# Nanobody design against a DUF4160 domain-containing protein

The target was a DUF4160 domain-containing protein from Longimicrobium sp.

Target sequence: MPVIIREGSWRIWIHTDDHGRPHVHVYRRGARAKILLPTAGAPAGVLSRRAMTDRDAVAAVALVEVYAEELMSAWRRIHGLSETD

Starting nanobody, numbered sequentially along the chain: QVQLVESGGGSVQAGGSLRLSCAASGSGFRSNTDGWYRQAPGKQRELVAAIINEDTFIYADFVKGRFTISRDNAKNTVYLQMNSLKPEDTAVYYCKAAKFPLENRDEIIHYWGQGTQVTVSS

Backbone model:
């Protein structure tokens, strides 16, 4: 699994076998969360989390929104989502 | 019931400076994640700067050291100090915050300010 974003103690990666709504995995110091990528009709949000405080979950969502375009591009590339051939 | 109120916008000559403020109000609200975004006519809204979890500072590439984001926790206010302004910085600037609601809810709530106009003339 490639780590897409490294920011301080934060790591964001995309699982190749994930499906459904675009989302990423965010890790920090043993805590983790699945974060929905923002779309035209919905902001980023928490799908699920483990061992992550409310404060860190807010930060994880904010981090995903900061990198939203890069993460969505990576999601599409990894899962082969294209309107072309 | 959180409200974000931007102030400090206005008109300035190229090379000038402005300091934007974003005060957050509302019972029990304390933001640990704040950002400034901007949108010029006909363009998409883009990140300018963000503070994440009080210790991670992110700036868009176009900032190039000209802007500084900071936070005054006692006033629950985030600032954007804008120096060496250029005409291409002309845009509406929005502050953004997010919070986790009361403990028995799992949904992050996102807040945007109404925006403040920054106009930089040649």
């Amino acid at each position: 699994m490639p780590v897409i974003i490294r920011e301080g103690s934060w790591r964001i990666w995309i699982h190749t076998d994930d499906h459904g709504r675009p989302h990423v995995h965010v890790y920090r110091r043993g805590a983790r969360a699945k974060i929905l990528l923002p779309t035209a009709g919905a902001p980023a949000g928490v799908l699920s989390r483990r061992a992550m405080t409310d404060r860190d979950a807010v930060a994880a969502v904010a981090l995903v929104e900061v990198y939203a375009e890069e993460l969505m591009s990576a999601w599409r590339r990894i899962h082969g989502l294209s309107e072309t051939d | 019931q959180v409200q974000l109120v931007e102030s400090g916008g206005g008109s300035v000559q190229a090379g000038g400076s402005l300091r934007l403020s974003c005060a957050a109000s509302g019972s029990g609200f304390r933001s640990n994640t704040d950002g400034w975004y901007r949108q010029a006519p006909g363009k998409q809204r883009e990140l300018v700067a963000a503070i994440i979890n009080e210790d991670t500072f992110i700036y868009a590439d176009f900032v190039k050291g000209r802007f500084t984001i900071s936070r005054d926790n006692a006033k629950n206010t985030v600032y954007l100090q804008m120096n060496s302004l250029k005409p291409e910085d002309t845009a509406v600037y929005y502050c953004k915050a997010a919070k986790f609601p009361l403990e028995n809810r799992d949904e992050i709530i996102h807040y945007w300010g109404q925006g403040t106009q920054v106009t930089v003339s040649s």

All structures and binding outcomes here were predicted by computation, and none came from an assay.

## CDR2 and the neighbouring loops

The first variant carried T56H in the binder's CDR2, where the threonine rested against target E7. The target was predicted to find it an essentially unchanged partner, so the starting design remained the parent sequence. H56 kept the contact with E7 and added a hydrogen bond to it. Losses nearby may have offset that gain, including the salt bridge from binder D55 to target R28.

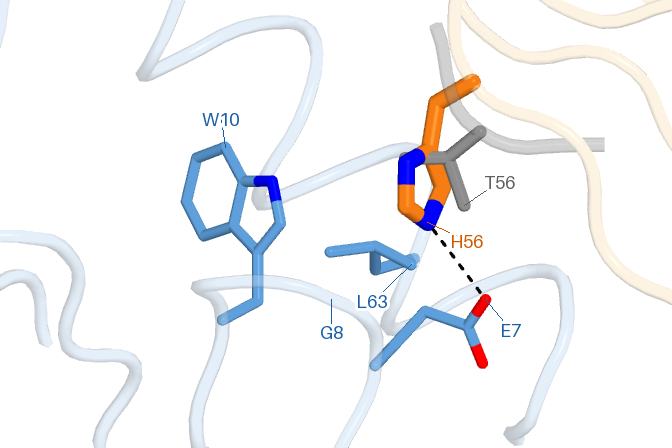
T56H beside target E7, W10 and L63, with the old side chain in gray, the new one in orange and target residues in blue. Throughout, dashed lines are the polar contacts of just the one model drawn; a bond that most other predictions lack is treated as absent in the text.

The next variant combined N32H, I58N, F100L and D106E. Binder N32 touched target R55, I58 lay against target E7, V66 and Y67, F100 covered target R49, D54, A57 and V58, and D106 paired with target R49. The variant showed about the same predicted binding and was not kept.

H32 reached target D54 and V58, N58 hydrogen-bonded to target E7 and Y67, and E106 kept the salt bridge while adding target V46. L100 retained only target D54. Gains and losses may have cancelled, but the four effects could not be separated.

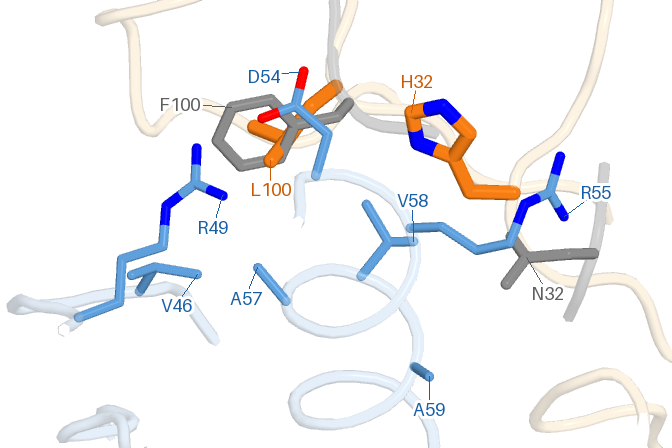
F100L and N32H near target R49, D54, R55 and V58.

I58E put an acid in place of the isoleucine that touched target E7, V66 and Y67. Once it was introduced, the modelled interaction weakened sharply, and it was discarded. No reliable binding arrangement emerged. A negative charge beside target E7 and the nonpolar V66 was a plausible cause, since neutral asparagine had been tolerated here, albeit alongside other mutations.

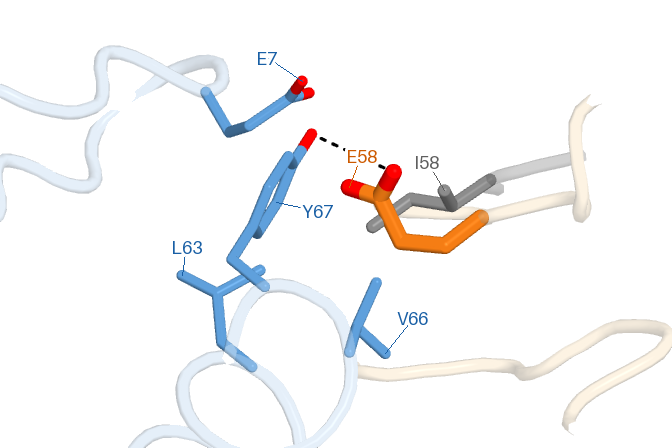
I58E with target E7, L63, V66 and Y67.

## CDR3 and the target helix

A98F enlarged a CDR3 alanine that only grazed target V58. After this mutation, the binder was predicted to hold the target more tightly than the parent sequence did, and F98 was carried forward. The ring lay across target V58, V61 and A62, and binder H110 gained contact with target E65. Phenylalanine probably covered a nonpolar stretch of helix that alanine was too small to bury.

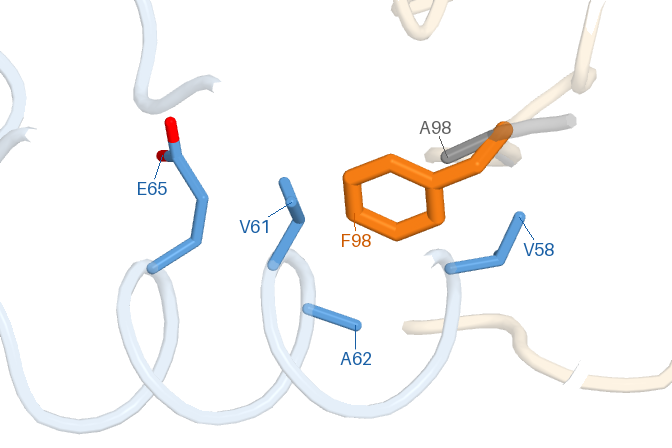
A98F with target V58, V61, A62 and E65.

I108F placed another ring in CDR3, at an isoleucine that touched target A57, V58 and V61. The target was predicted to find this variant a looser partner, so I108 stayed. F108 still met target V58 and V61, but binder F98 lost both. The two rings appeared to compete for one small patch.

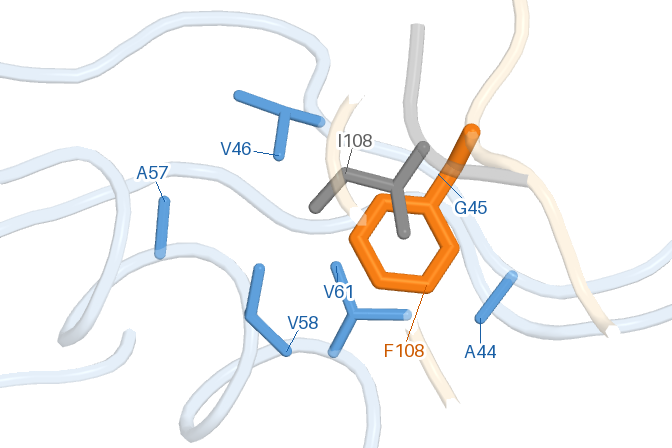
I108F near target V46, A57, V58 and V61.

K96T replaced the CDR3 lysine that formed a salt bridge with target E65. The variant showed poorer computed binding and was dropped. T96 made no lasting contact, and binder H110 lost its hold on target P43 and the A44 backbone. A short, neutral side chain presumably could not replace the charge pair in this pose.

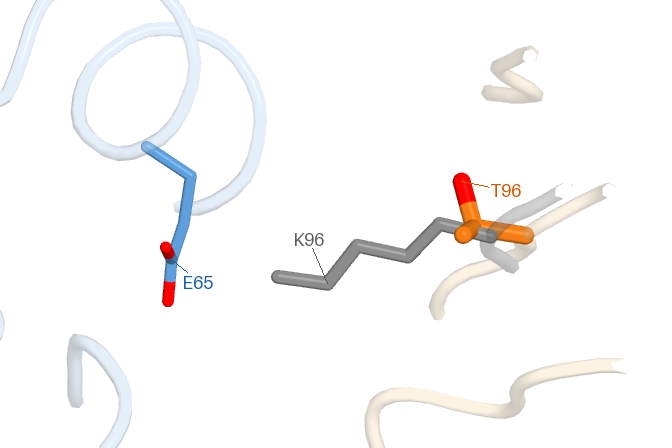
K96T and target E65.

## CDR2 along the helix and strand

N53L changed a CDR2 asparagine that hydrogen-bonded to target R55 and D56 and leaned on R55 and A59. With leucine in place, the predicted interaction strengthened, and this variant became the parent sequence. L53 lay against target R55, V58 and A59, and the binder shifted on the target.

More of the framework now took part: binder Y37 hydrogen-bonded to the backbone of target V66, R45 paired with target E69, and L47 reached target Y67. The salt bridge from binder E54 to target R55 was among the losses. The gain may have owed as much to the new pose as to leucine's nonpolar contacts.

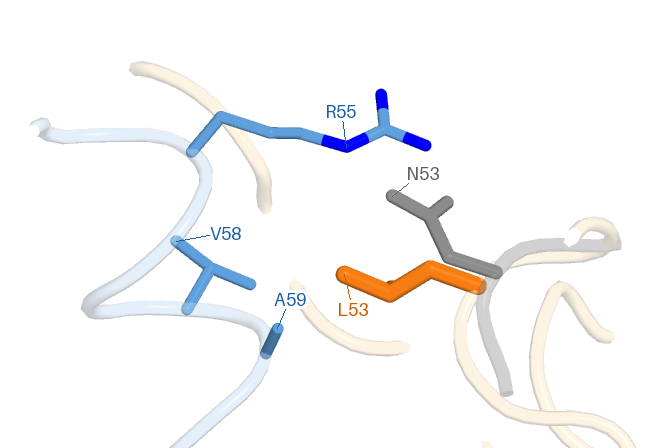
N53L with target R55, V58 and A59, the old binder overlaid on the new pose.

I58Y introduced a large aromatic residue where the isoleucine now touched target E7 and Y67. Afterwards, the modelled binder held on far more loosely than the parent sequence, which was retained. Y58 met only target V66, and the pose moved, breaking the new framework contacts of Y37, R45 and L47. Binder K96 regained a salt bridge to target E65 that the parent sequence no longer made, but this did not compensate. The ring may have been too bulky for the site.

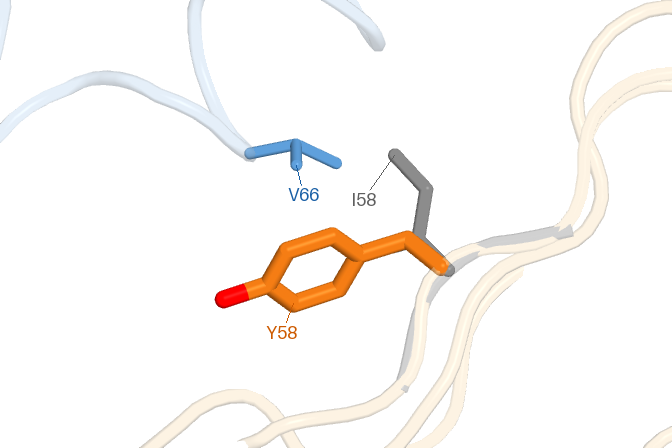
I58Y and target V66, with the old binder overlaid on the new pose.

L53V shortened the leucine lying on target R55, V58 and A59. The target was predicted to find this a much looser partner, and the mutation was rejected. V53 kept target R55 and A59 but missed V58, while the binder shifted and lost the same framework contacts. Nonpolar character alone seemed insufficient without leucine's reach.

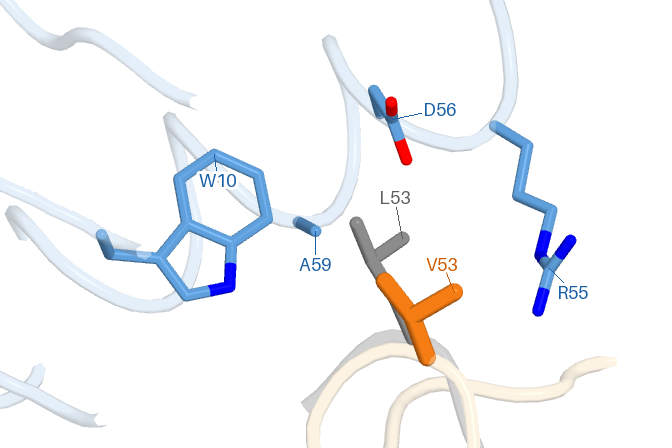
L53V near target W10, R55, D56 and A59, with the old binder overlaid on the new pose.

L53Y instead offered target R55, V58 and A59 a larger side chain than leucine. This variant showed far poorer predicted binding, and L53 stayed. It could not be placed on the target with confidence, so there were no contacts to interpret. Together with asparagine and valine, it suggested a narrow preference for leucine's size and shape.

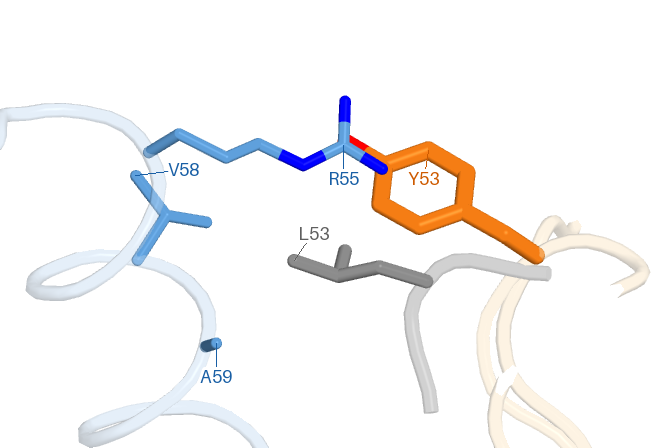
L53Y with target R55, V58 and A59, the variant overlaid on the earlier design's pose.

## The three CDRs around the helix

F98H made the CDR3 ring smaller and more polar at a position that now rested on target E65 and V66. Once it was introduced, the computed interaction weakened, so F98 was retained. H98 hydrogen-bonded to target E65 and touched V58 and A62, but the pose changed and the framework contacts gained with N53L disappeared. Phenylalanine probably helped to seat the binder where those contacts could form.

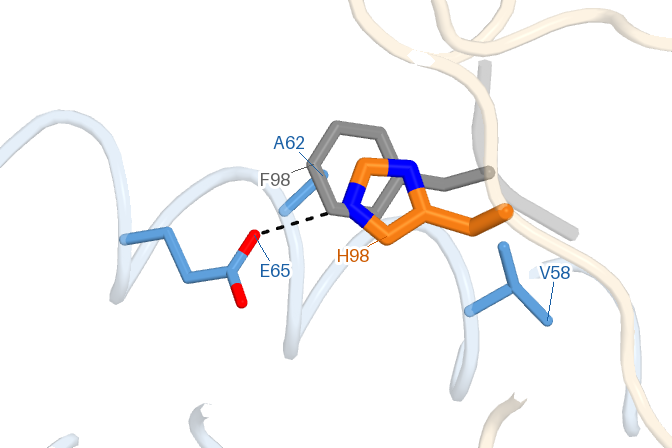
F98H with target V58, A62 and E65, the old binder overlaid on the new pose.

I58P put proline at the CDR2 site touching target E7 and Y67. After this mutation, the binder was expected to grip far more loosely than the parent sequence, and the variant was set aside. P58 touched only target V66, and a shift again cost those framework contacts. Proline may have lacked the reach of isoleucine or strained the binder's backbone.

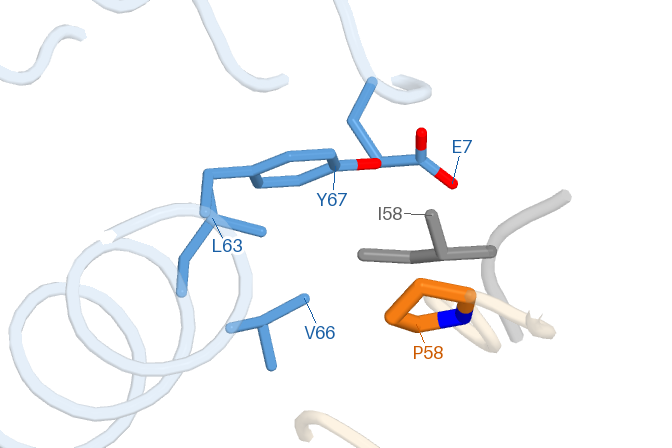
I58P near target E7, L63, V66 and Y67.

S31I altered a CDR1 serine that had no consistent contact with the target. The variant showed poorer predicted binding and was not adopted. I31 did not engage the target either, and the only loss was between binder A50 and target V66. The contacts did not clearly explain the result.

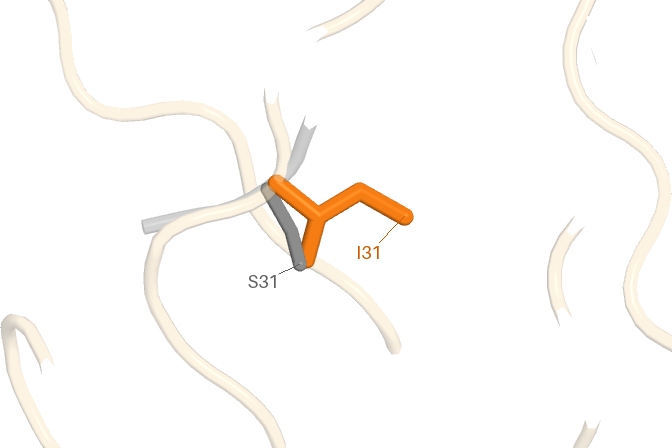
S31I, with no target residue near enough to be drawn.

I58R swapped the isoleucine beside target E7 and Y67 for a long, positively charged residue. The target was predicted to find it a far looser partner, so I58 stayed. R58 lay against target V66 and Y67 and hydrogen-bonded to Y67, but formed no salt bridge with E7. The pose shifted and the same framework contacts broke. As with tyrosine and proline, the likely cost was losing isoleucine's fit in the parent sequence's pose.

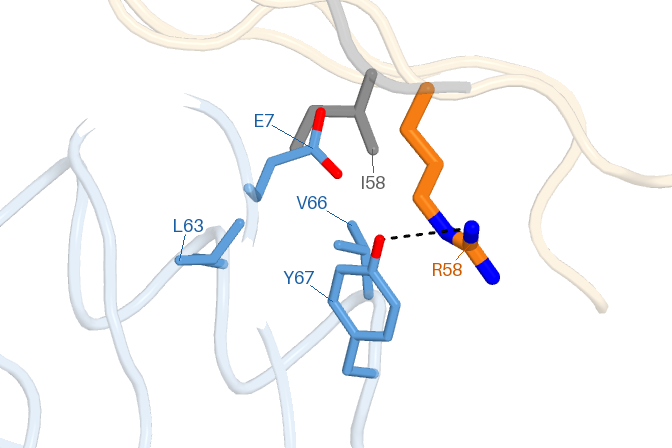
I58R with target E7, L63, V66 and Y67.

## CDR2 and CDR3 across the strand, loop and helix

T56F, L102R, D106F and H110R were made together. In the parent sequence, L102 only brushed target V58, and the other three had no stable contact. Once all four were introduced, the predicted interaction strengthened, and they were carried forward.

F56 settled against target E7 and W10, while R110 lay on target P43 and formed a salt bridge with E65. F106 remained unengaged, R102 sat near the like charge of target R55, and some packing was lost, including that of binder L53 on target R55. F56 and R110 were plausible contributors, but no variant isolated either.

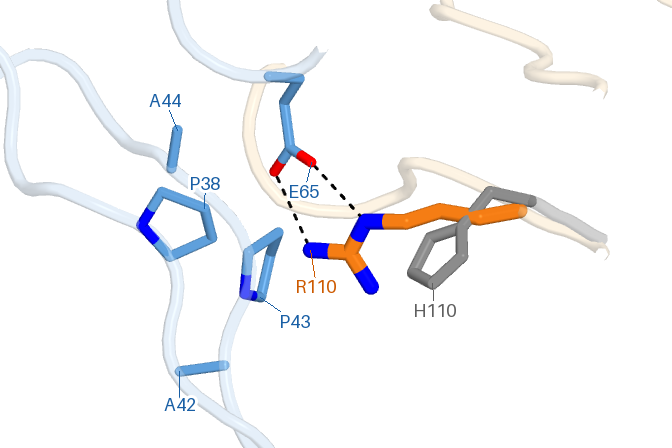
H110R near target P38, P43, A44 and E65.

F100S removed a CDR3 ring that by then covered target V61, A62 and E65. Afterwards, the modelled binder held on more loosely than the parent sequence, so F100 was kept. S100 made no persistent contact, and binder R110 left target P43. Binder A50 and I52 picked up contacts on the helix, but these apparently could not replace the surface buried by the ring.

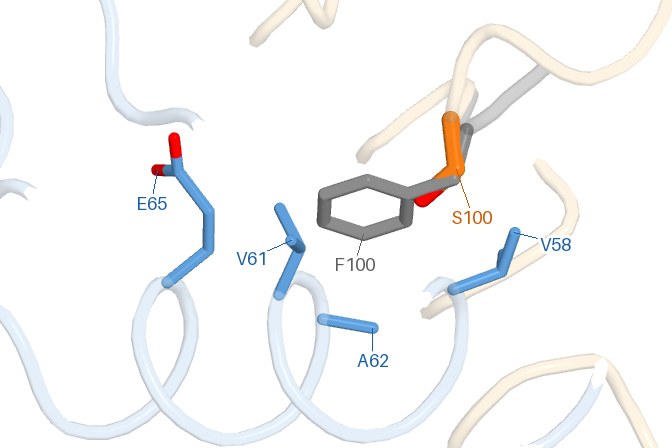
F100S with target V58, V61, A62 and E65.

## The whole interface

The best design carried N53L, T56F, A98F, L102R, D106F and H110R. It had a confidently modelled interface and was predicted to bind far better than the starting nanobody.

Final sequence: QVQLVESGGGSVQAGGSLRLSCAASGSGFRSNTDGWYRQAPGKQRELVAAIILEDFFIYADFVKGRFTISRDNAKNTVYLQMNSLKPEDTAVYYCKAFKFPRENRFEIIRYWGQGTQVTVSS

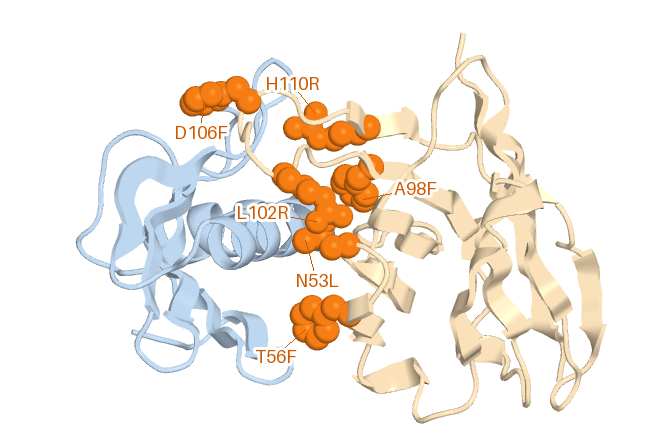
The final complex, with the target in pale blue, the binder in pale orange and side chains that differ from the start as orange spheres.

The predictions favored well-fitted nonpolar side chains along the target helix from V58 to Y67. In CDR2, that meant leucine at 53 against target V58 and A59, and isoleucine at 58 against target Y67 and the strand residue E7. In CDR3, it meant phenylalanines at 98 and 100 over target V61, A62, E65 and V66. Binder I52 also touched the helix but was never varied.

The favored pose engaged the framework too, with binder Y37 bonded to the backbone of target V66, R45 paired with target E69, and L47 on target V66 and Y67. A positive partner for target E65 appeared useful, supplied by binder K96 early and R110 at the end. Support for R110, and for binder F56 against target W10, came only from a combined variant.

The predictions disfavored glutamate, arginine, tyrosine or proline at binder position 58, valine or tyrosine at 53, and smaller polar residues at 98 or 100. They also went against isoleucine at 31 and, in the earlier pose, threonine at 96 or a competing ring at 108. Every variant that gave up the framework contacts gained with N53L was predicted to bind more weakly, even when it picked up a hydrogen bond or salt bridge elsewhere.